# Fitting a nanobody to a ParE-like toxin domain

How does a protein grip a surface that water already suits so well? This site on a ParE-like toxin domain-containing protein from Cellvibrionales is rich in glutamine, histidine and acidic residues, with nonpolar side chains scattered among them. A binder has to make up for the water it displaces through hydrogen bonds, paired charges and close fit.

The target sequence: MISLQQVLSKCPHQVPDCHIQRAMELHQQLTEGASFNRLGGKRIKQSPHIIRFKIGRGWRLLYREHGPHLVPYCLIARQCFDTTIKRR

The starting binder, a 123-residue nanobody: QVQLVESGGGLAKPGGSLRLSCVATGTGGRLLIMGWYRQAPGKDRELVAEINRRRYTNYADSVKGRFTISRDDAKNAVYLQMSDLKSEDTAVYYCNIEAYSRRGGRYNLYNYWGQGTRVTVSS

Modelled complex:
Amino acid sequence: MISLQQVLSKCPHQVPDCHIQRAMELHQQLTEGASFNRLGGKRIKQSPHIIRFKIGRGWRLLYREHGPHLVPYCLIARQCFDTTIKRR
Amino acid sequence: QVQLVESGGGLAKPGGSLRLSCVATGTGGRLLIMGWYRQAPGKDRELVAEINRRRYTNYADSVKGRFTISRDDAKNAVYLQMSDLKSEDTAVYYCNIEAYSRRGGRYNLYNYWGQGTRVTVSS
Repeated sequence: MISLQQVLSKCPHQVPDCHIQRAMELHQQLTEGASFNRLGGKRIKQSPHIIRFKIGRGWRLLYREHGPHLVPYCLIARQCFDTTIKRR
Repeated sequence: QVQLVESGGGLAKPGGSLRLSCVATGTGGRLLIMGWYRQAPGKDRELVAEINRRRYTNYADSVKGRFTISRDDAKNAVYLQMSDLKSEDTAVYYCNIEAYSRRGGRYNLYNYWGQGTRVTVSS
């Protein structure tokens, strides 16, 4: 599985520090058992085992469900997310 | 300064058991996700088992029902009870520990790896 640090490092130059801090806060709360719904996460309709969190207006942090707990999956920029959603 | 001390590896017969232990010192913080990974010669490192603070677990399909992960937060330790060992379980096993601290309102997240402990299953 991929760590949150590995997920964050894949976009190190384009993520403001305050968003990195928010991602770490979310991760800590999730690993201590907080509900993703209470933290603003939502299931993606097309991939119901993927939970998406908004990080500021420009980024999306995705987690994957592995049994009863969430594992970091990727951090993507909003413009890349929109492109992926509107497949050609 | 941060040390992960792994123990419990070695040689086992097929069908046998081993118990791996990993004790973290000097982490300076709260331990979140703890787990075990393995790497066999010529293969990629793969997750074996991981456990969070609520004791939720995730196991590789190849070890489900045979291996059990547990943690002891008072000792900053994670354990892997390995039962019904098979030759396919032969690998170097690595402890991985995620630690969290908060200083001056800033979150710090760290990942530590052990040096590895060898497990060999052969007749």

Residues are numbered sequentially along each chain, not by an antibody scheme, and CDR1, CDR2 and CDR3 are the nanobody's binding loops. Every structure and outcome here is a computer prediction, not a measurement. Each variant makes one edit to the best design so far.

## CDR3 and the start of the target chain

The binder's Asn111 rests against target Gln5 and hydrogen-bonds to it through both backbone and side chain. Would Asn111Ser be an upgrade for binding?

No, it is predicted to be a large downgrade, and Asn111 stays. The variant has no reliable placement on the target, so its contacts cannot be read. Serine is also polar, but may be too short to reach Gln5 as asparagine does.

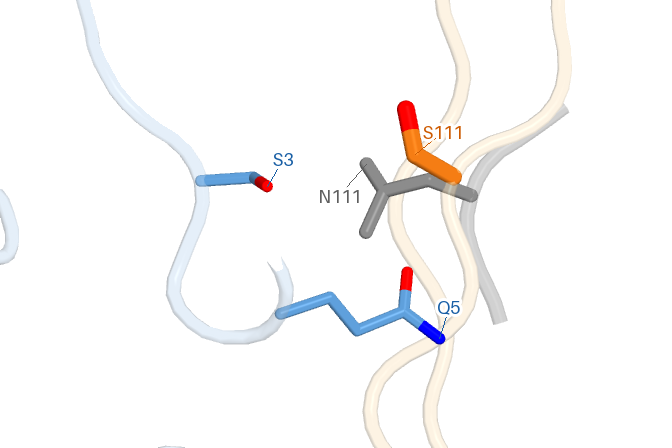
Asn111Ser laid onto the earlier design's pose, with the old side chain gray, the new one orange, and target Ser3 and Gln5 blue. Dashes in these pictures mark polar contacts in a single prediction; the text follows the consensus of the predictions, so the two can differ.

The binder's Leu109 nestles among target Leu4, Met24 and His27, and its backbone hydrogen-bonds to Gln5. If Leu109Tyr were the only difference, would binding remain the same?

No, predicted binding falls steeply, and the edit is dropped. No trustworthy arrangement of the complex emerges. One possibility is that tyrosine's hydroxyl lands in a partly nonpolar patch, where it gives up water without finding a partner.

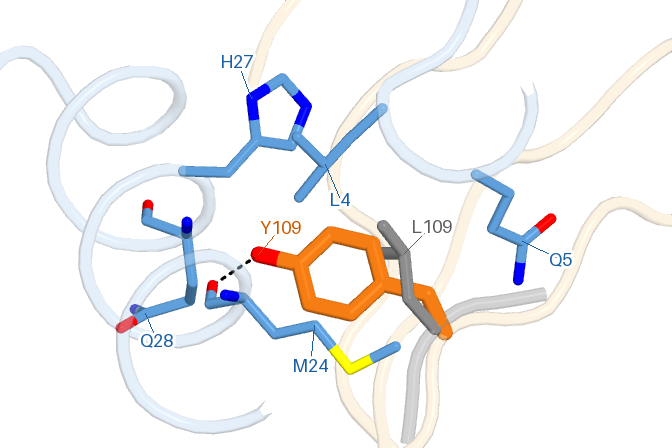
Leu109Tyr with target Leu4, Gln5, Met24, His27 and Gln28.

## CDR2 and the surface around target Glu32 and His69

The binder's Arg54 leans on target Glu32. Will Arg54Lys let the binder engage the target more strongly?

Yes, more strongly in the prediction, and the edit is carried forward. Lys54 touches target Gly33 instead, while binder Asn111 loses its backbone hydrogen bond to Gln5. Lysine keeps the charge with a smaller tip, which may sit more easily at this helix end, though the contacts offer no clear explanation.

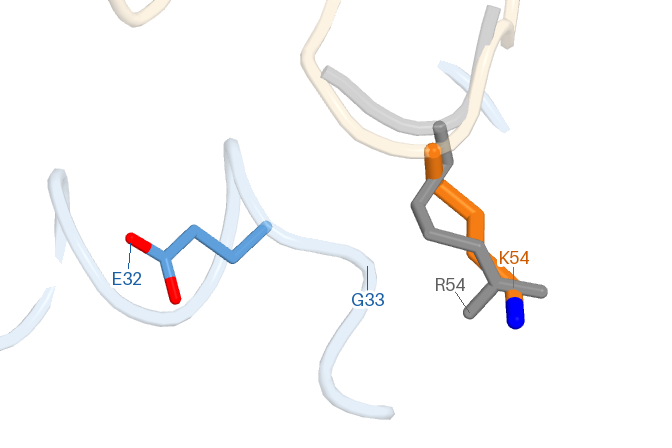
Arg54Lys beside target Glu32 and Gly33.

The binder's Asn58 lies against target His66 and His69. After Asn58Leu, does the binder hold on more or less avidly?

More avidly, the model suggests, so Leu58 joins Lys54 in the best design so far. Leucine keeps only the His66 contact, and binder Asn52 now meets His69. Histidine rings have flat faces that can accept nonpolar neighbours, and leucine probably covers one at a lower cost than an amide that must shed water.

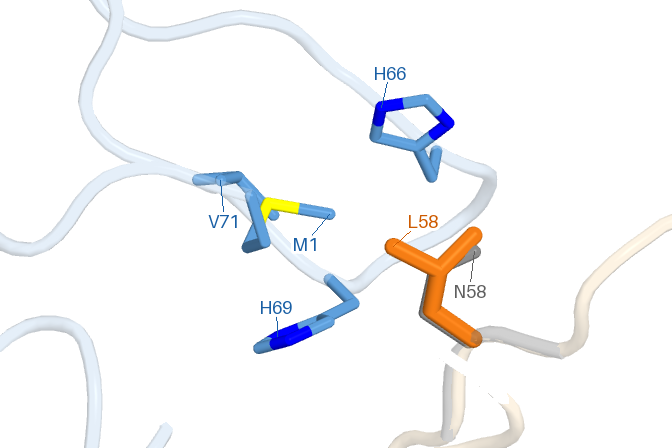
Asn58Leu with target Met1, His66, His69 and Val71.

The binder's Ile51 has no lasting contact with the target. Suppose someone made the edit Ile51His: would that improve binding?

No, the computed result is a major downgrade, and Ile51 remains. His51 also stays clear of the target, but the backbone hydrogen bond between binder Arg53 and target Thr31 disappears, and binder Leu32 picks up target Glu32. Isoleucine likely supports CDR2 from within the fold, where a polar ring could distort the loop.

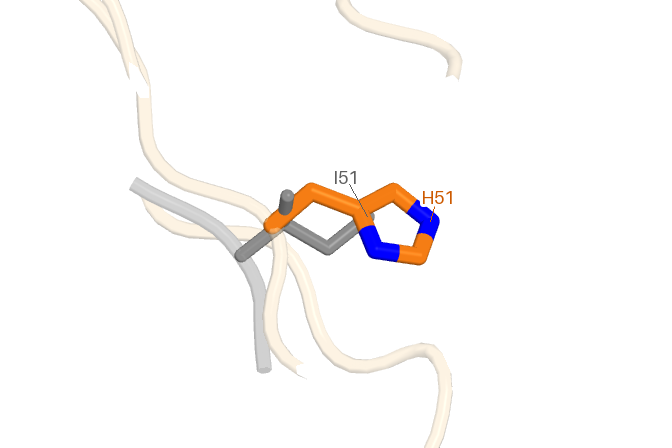
Ile51His, with no target residue near enough to draw.

The binder's Tyr56 sits against target Pro68 and His69. With Tyr56Ala as the only change, would binding hold steady?

No, it is expected to decrease, so the edit is set aside. Ala56 reaches Pro68 alone, and binder Asn52 also loses His69, although binder Leu58 gains it and Lys54 meets target Glu32. A methyl group presumably cannot replace the broad surface that an aromatic ring offers proline and histidine.

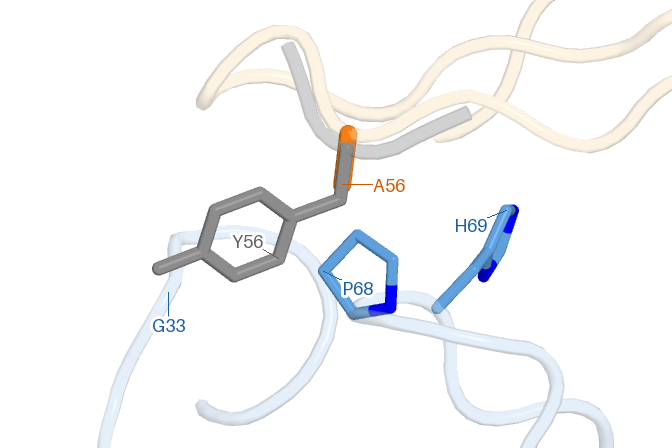
Tyr56Ala near target Gly33, Pro68 and His69.

Next door, the binder's Arg55 has no regular partner on the target. Will Arg55Lys make the binder engage more strongly?

No, about as strongly by prediction, and Arg55 is retained. Lys55 finds no partner either. Trading one positive side chain for another outside the contact surface probably changes little that the target can sense.

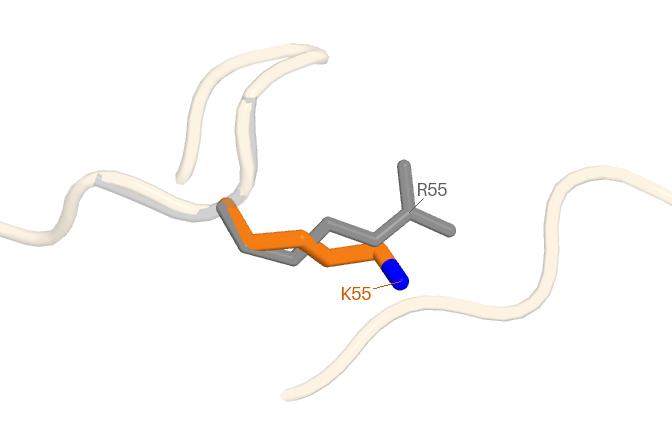
Arg55Lys, with no target residue within drawing distance.

The binder's Thr57 only grazes target His66 and His69. After Thr57Ala, is the target bound more or less avidly?

Less avidly, according to the model, so threonine stays. Ala57 just brushes His69, while binder Asn52 loses that histidine and binder Tyr37 loses target Met1. Threonine's branched side chain favors an extended backbone, so it may help hold its neighbours in position.

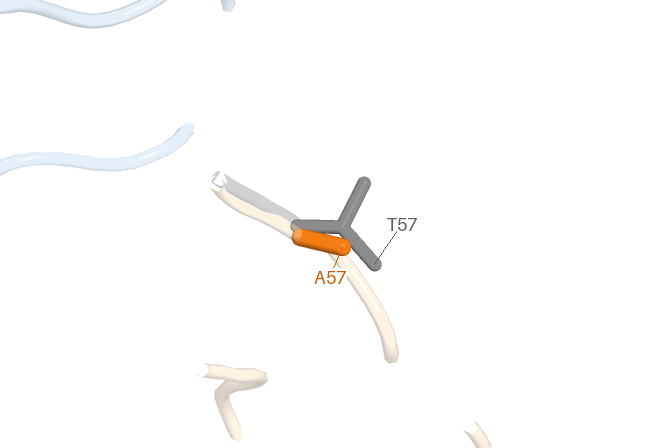
Thr57Ala, with no target residue close enough to appear.

Return to the binder's Tyr56, with its ring against target Pro68 and His69. Would Tyr56Leu be an upgrade?

No, it is a large predicted downgrade and is not kept. Leu56 touches Pro68, and its backbone hydrogen-bonds to His69. Binder Lys54 and Leu58 gain target Glu32 and His69 respectively, but binder Tyr37 leaves Met1 and Arg53 loses its backbone bond to Thr31. Nonpolar bulk seems a poor substitute for a flat ring.

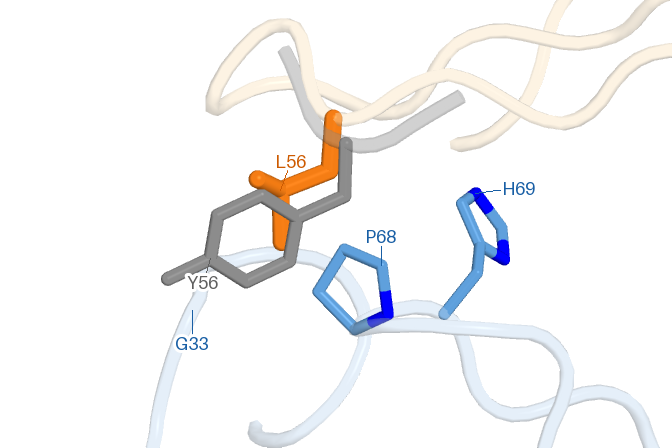
Tyr56Leu with target Gly33, Pro68 and His69.

## Target Gln28's helix and the neighbouring histidines

In CDR1, the binder's Leu32 presses against target Gln28. If Leu32Gln were the sole difference from the best design so far, would binding stay the same?

No, modelled binding drops sharply, and Leu32 stays. The variant settles into no dependable position. Two glutamines could hydrogen-bond in principle, but this spot may rely on the shape and nonpolar surface of leucine.

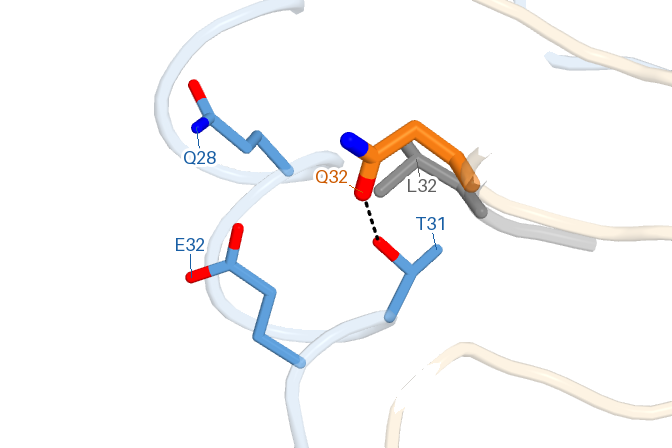
Leu32Gln beside target Gln28, Thr31 and Glu32.

In the best design so far, binder Leu109 touches target Leu4, Gln5 and Met24, with a backbone hydrogen bond to Gln5. Will Leu109Phe strengthen the grip?

No, the predicted grip is about the same, and leucine is retained. Phe109 keeps Gln5, hydrogen bond included, and Met24, while trading Leu4 for His27 and Gln28. Binder Tyr107 also reaches Gln28. Since a ring is tolerated, the hydroxyl becomes the likelier cause of tyrosine's result here.

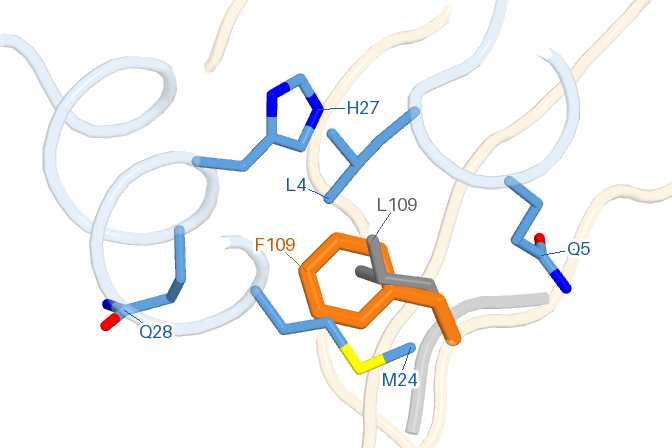
Leu109Phe among target Leu4, Gln5, Met24, His27 and Gln28.

Tyr56Ile puts a branched side chain where the binder's ring meets target Pro68 and His69. Does this variant bind more or less avidly?

Far less avidly in the prediction, and it is discarded. Ile56 still touches both residues, and binder Lys54 and Leu58 gain target Glu32 and His69, but binder Asn52 loses Thr31 and His69. Touching the same partners appears insufficient, perhaps because the ring also sets how the surrounding loop sits.

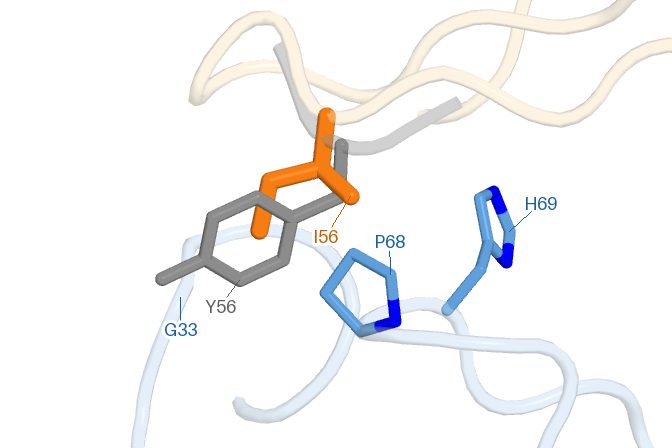
Tyr56Ile beside target Gly33, Pro68 and His69.

Suppose Leu32Val shortened the binder side chain that meets target Gln28. Would binding benefit?

No, the model predicts a severe downgrade, so leucine remains. The complex cannot be placed with any certainty. Valine is nonpolar but short, and glutamine is long enough but polar, which suggests that this position needs reach and nonpolar character together.

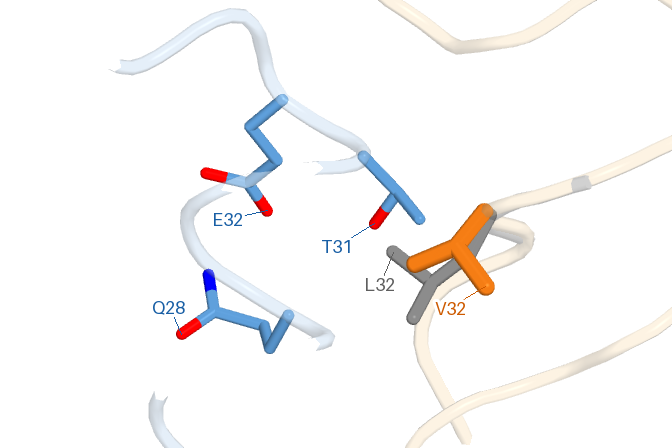
Leu32Val laid onto the earlier design's pose, with target Gln28, Thr31 and Glu32.

The binder's Arg53 lies along target Glu32, and its backbone hydrogen-bonds to that of Thr31. Would Arg53Leu alone leave binding unchanged?

No, computed binding decreases, and the edit is left behind. Leu53 preserves both interactions, while binder Tyr107 gains a hydrogen bond to target Glu25 and binder Tyr37 loses Met1. The local contacts do not explain the decline, though a positive charge near acidic Glu32 may help even without a salt bridge.

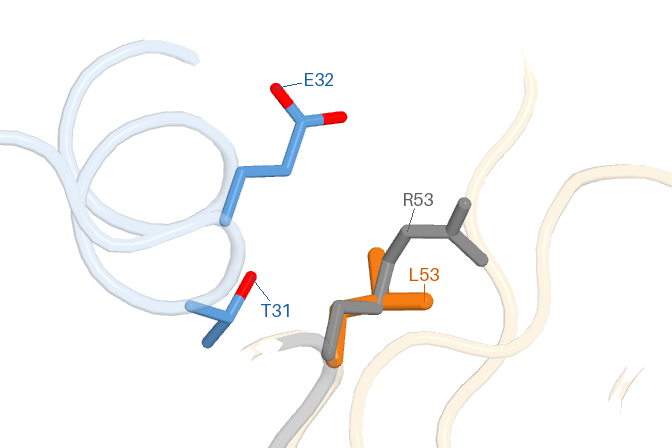
Arg53Leu next to target Thr31 and Glu32.

The binder's Asn52 touches target Thr31 and His69. Will Asn52Arg let it engage them more strongly?

No, the variant is predicted to bind less strongly, and Asn52 stays. Arg52 keeps both contacts and adds hydrogen bonds to target His69 and the Leu70 backbone. Binder Leu32 gains Glu32, and Tyr37 exchanges its close fit against target Met1 for a hydrogen bond. However, binder Arg30 loses its salt bridge to Glu32, and Arg53 its backbone bond to Thr31. Making room for arginine probably costs more than the new bonds repay.

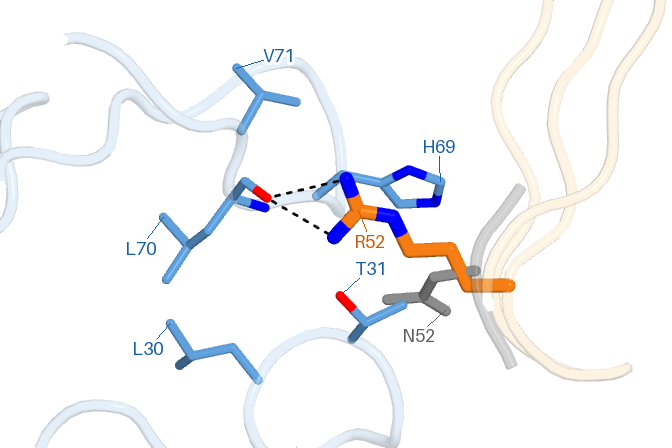
Asn52Arg with target Leu30, Thr31, His69, Leu70 and Val71.

## The flanks, around target Gln21 and Pro68

The binder's Arg106 forms a salt bridge with target Asp17 and rests on Gln21. After Arg106Lys, is binding more or less avid?

Apparently neither: predicted binding looks unchanged, and Arg106 is kept. Lys106 reproduces both interactions, suggesting that either long, positive side chain can serve.

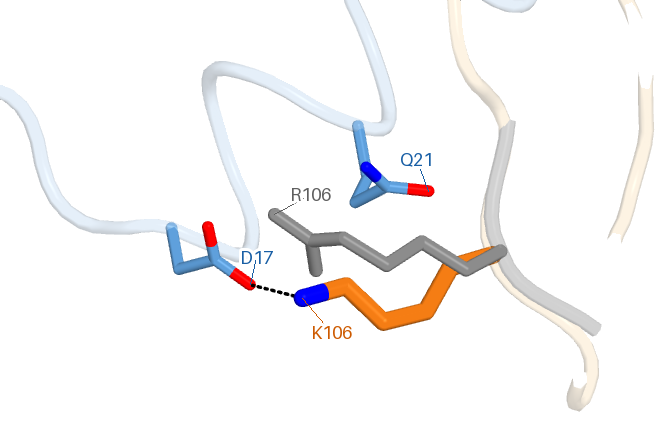
Arg106Lys alongside target Asp17 and Gln21.

Suppose Tyr56Met gave the binder a flexible chain in place of the ring against target Pro68 and His69. Would that be an upgrade?

No, it is modelled as a large downgrade, and tyrosine stays. Met56 holds only Pro68, while binder Asn52 loses His69 and Tyr37 loses target Met1. Flexibility does not seem to replace the ring's shape. The contacts leave it unclear why methionine, leucine and isoleucine all cost more than alanine.

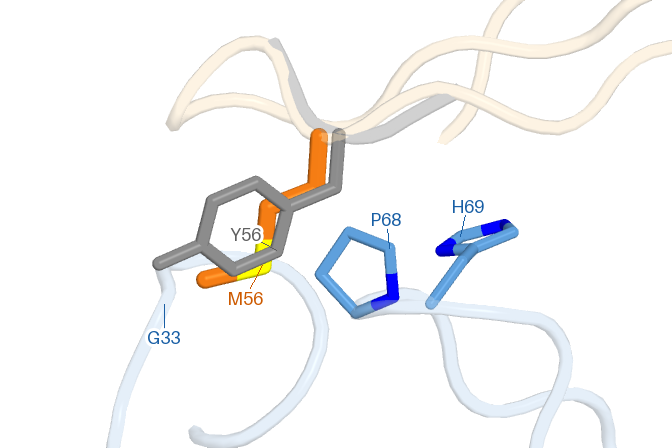
Tyr56Met near target Gly33, Pro68 and His69.

The binder's Tyr107 spreads over target Gln21, Met24 and Glu25, with a backbone hydrogen bond to Gln21. If Tyr107Leu were the only difference, would binding remain the same?

Yes, it is expected to remain about the same, and the edit is not adopted. Leu107 keeps the backbone bond and touches Met24 and Glu25. Binder Tyr100 and Arg102 gain hydrogen bonds to target Gln28, and Arg102 forms a salt bridge with Glu25, while binder Arg30 loses its bridge to Glu32. These gains and losses may roughly cancel.

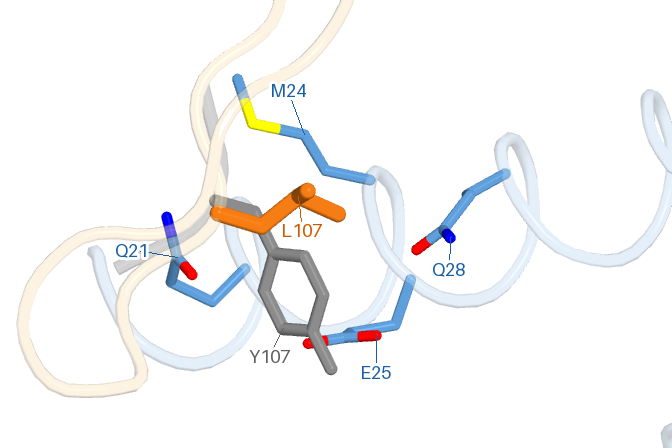
Tyr107Leu with target Gln21, Met24, Glu25 and Gln28.

## The whole interface

The best design overall carries Arg54Lys and Asn58Leu. It is predicted to bind far better than the start, with moderate confidence in the modelled interface.

Its sequence: QVQLVESGGGLAKPGGSLRLSCVATGTGGRLLIMGWYRQAPGKDRELVAEINRKRYTLYADSVKGRFTISRDDAKNAVYLQMSDLKSEDTAVYYCNIEAYSRRGGRYNLYNYWGQGTRVTVSS

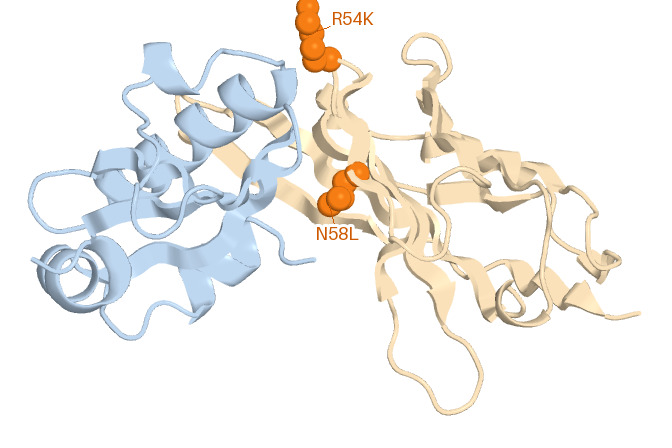
The final complex, with the target pale blue, the binder pale orange, and the side chains from Arg54Lys and Asn58Leu as orange spheres.

So what does this target want from a binder? Around its His66, Pro68 and His69, the predictions favor a CDR2 with tyrosine's ring at 56, nonpolar leucine at 58 and compact asparagine at 52. Near its Glu32 and Gly33, they favor arginine at binder position 53 and lysine at 54. Target Gln28 is best met by leucine at binder position 32, and target Gln5 by asparagine at 111.

Elsewhere in CDR3 the predictions allow some choice: leucine or phenylalanine at 109, tyrosine or leucine at 107, and either arginine or lysine at 106, facing target Asp17. Binder Arg30, Glu50 and Glu98 supply polar links to target Glu32, His69 and His27, though no variant tests them directly.

The predictions argue against a tyrosine hydroxyl at binder position 109, a shorter or polar residue at 32, serine at 111 and non-aromatic replacements at 56. They also favor keeping the binder's Ile51 and Thr57, which seem to support CDR2 with little or no target contact, and avoiding a long arginine at 52, whose added hydrogen bonds come at the expense of existing interactions.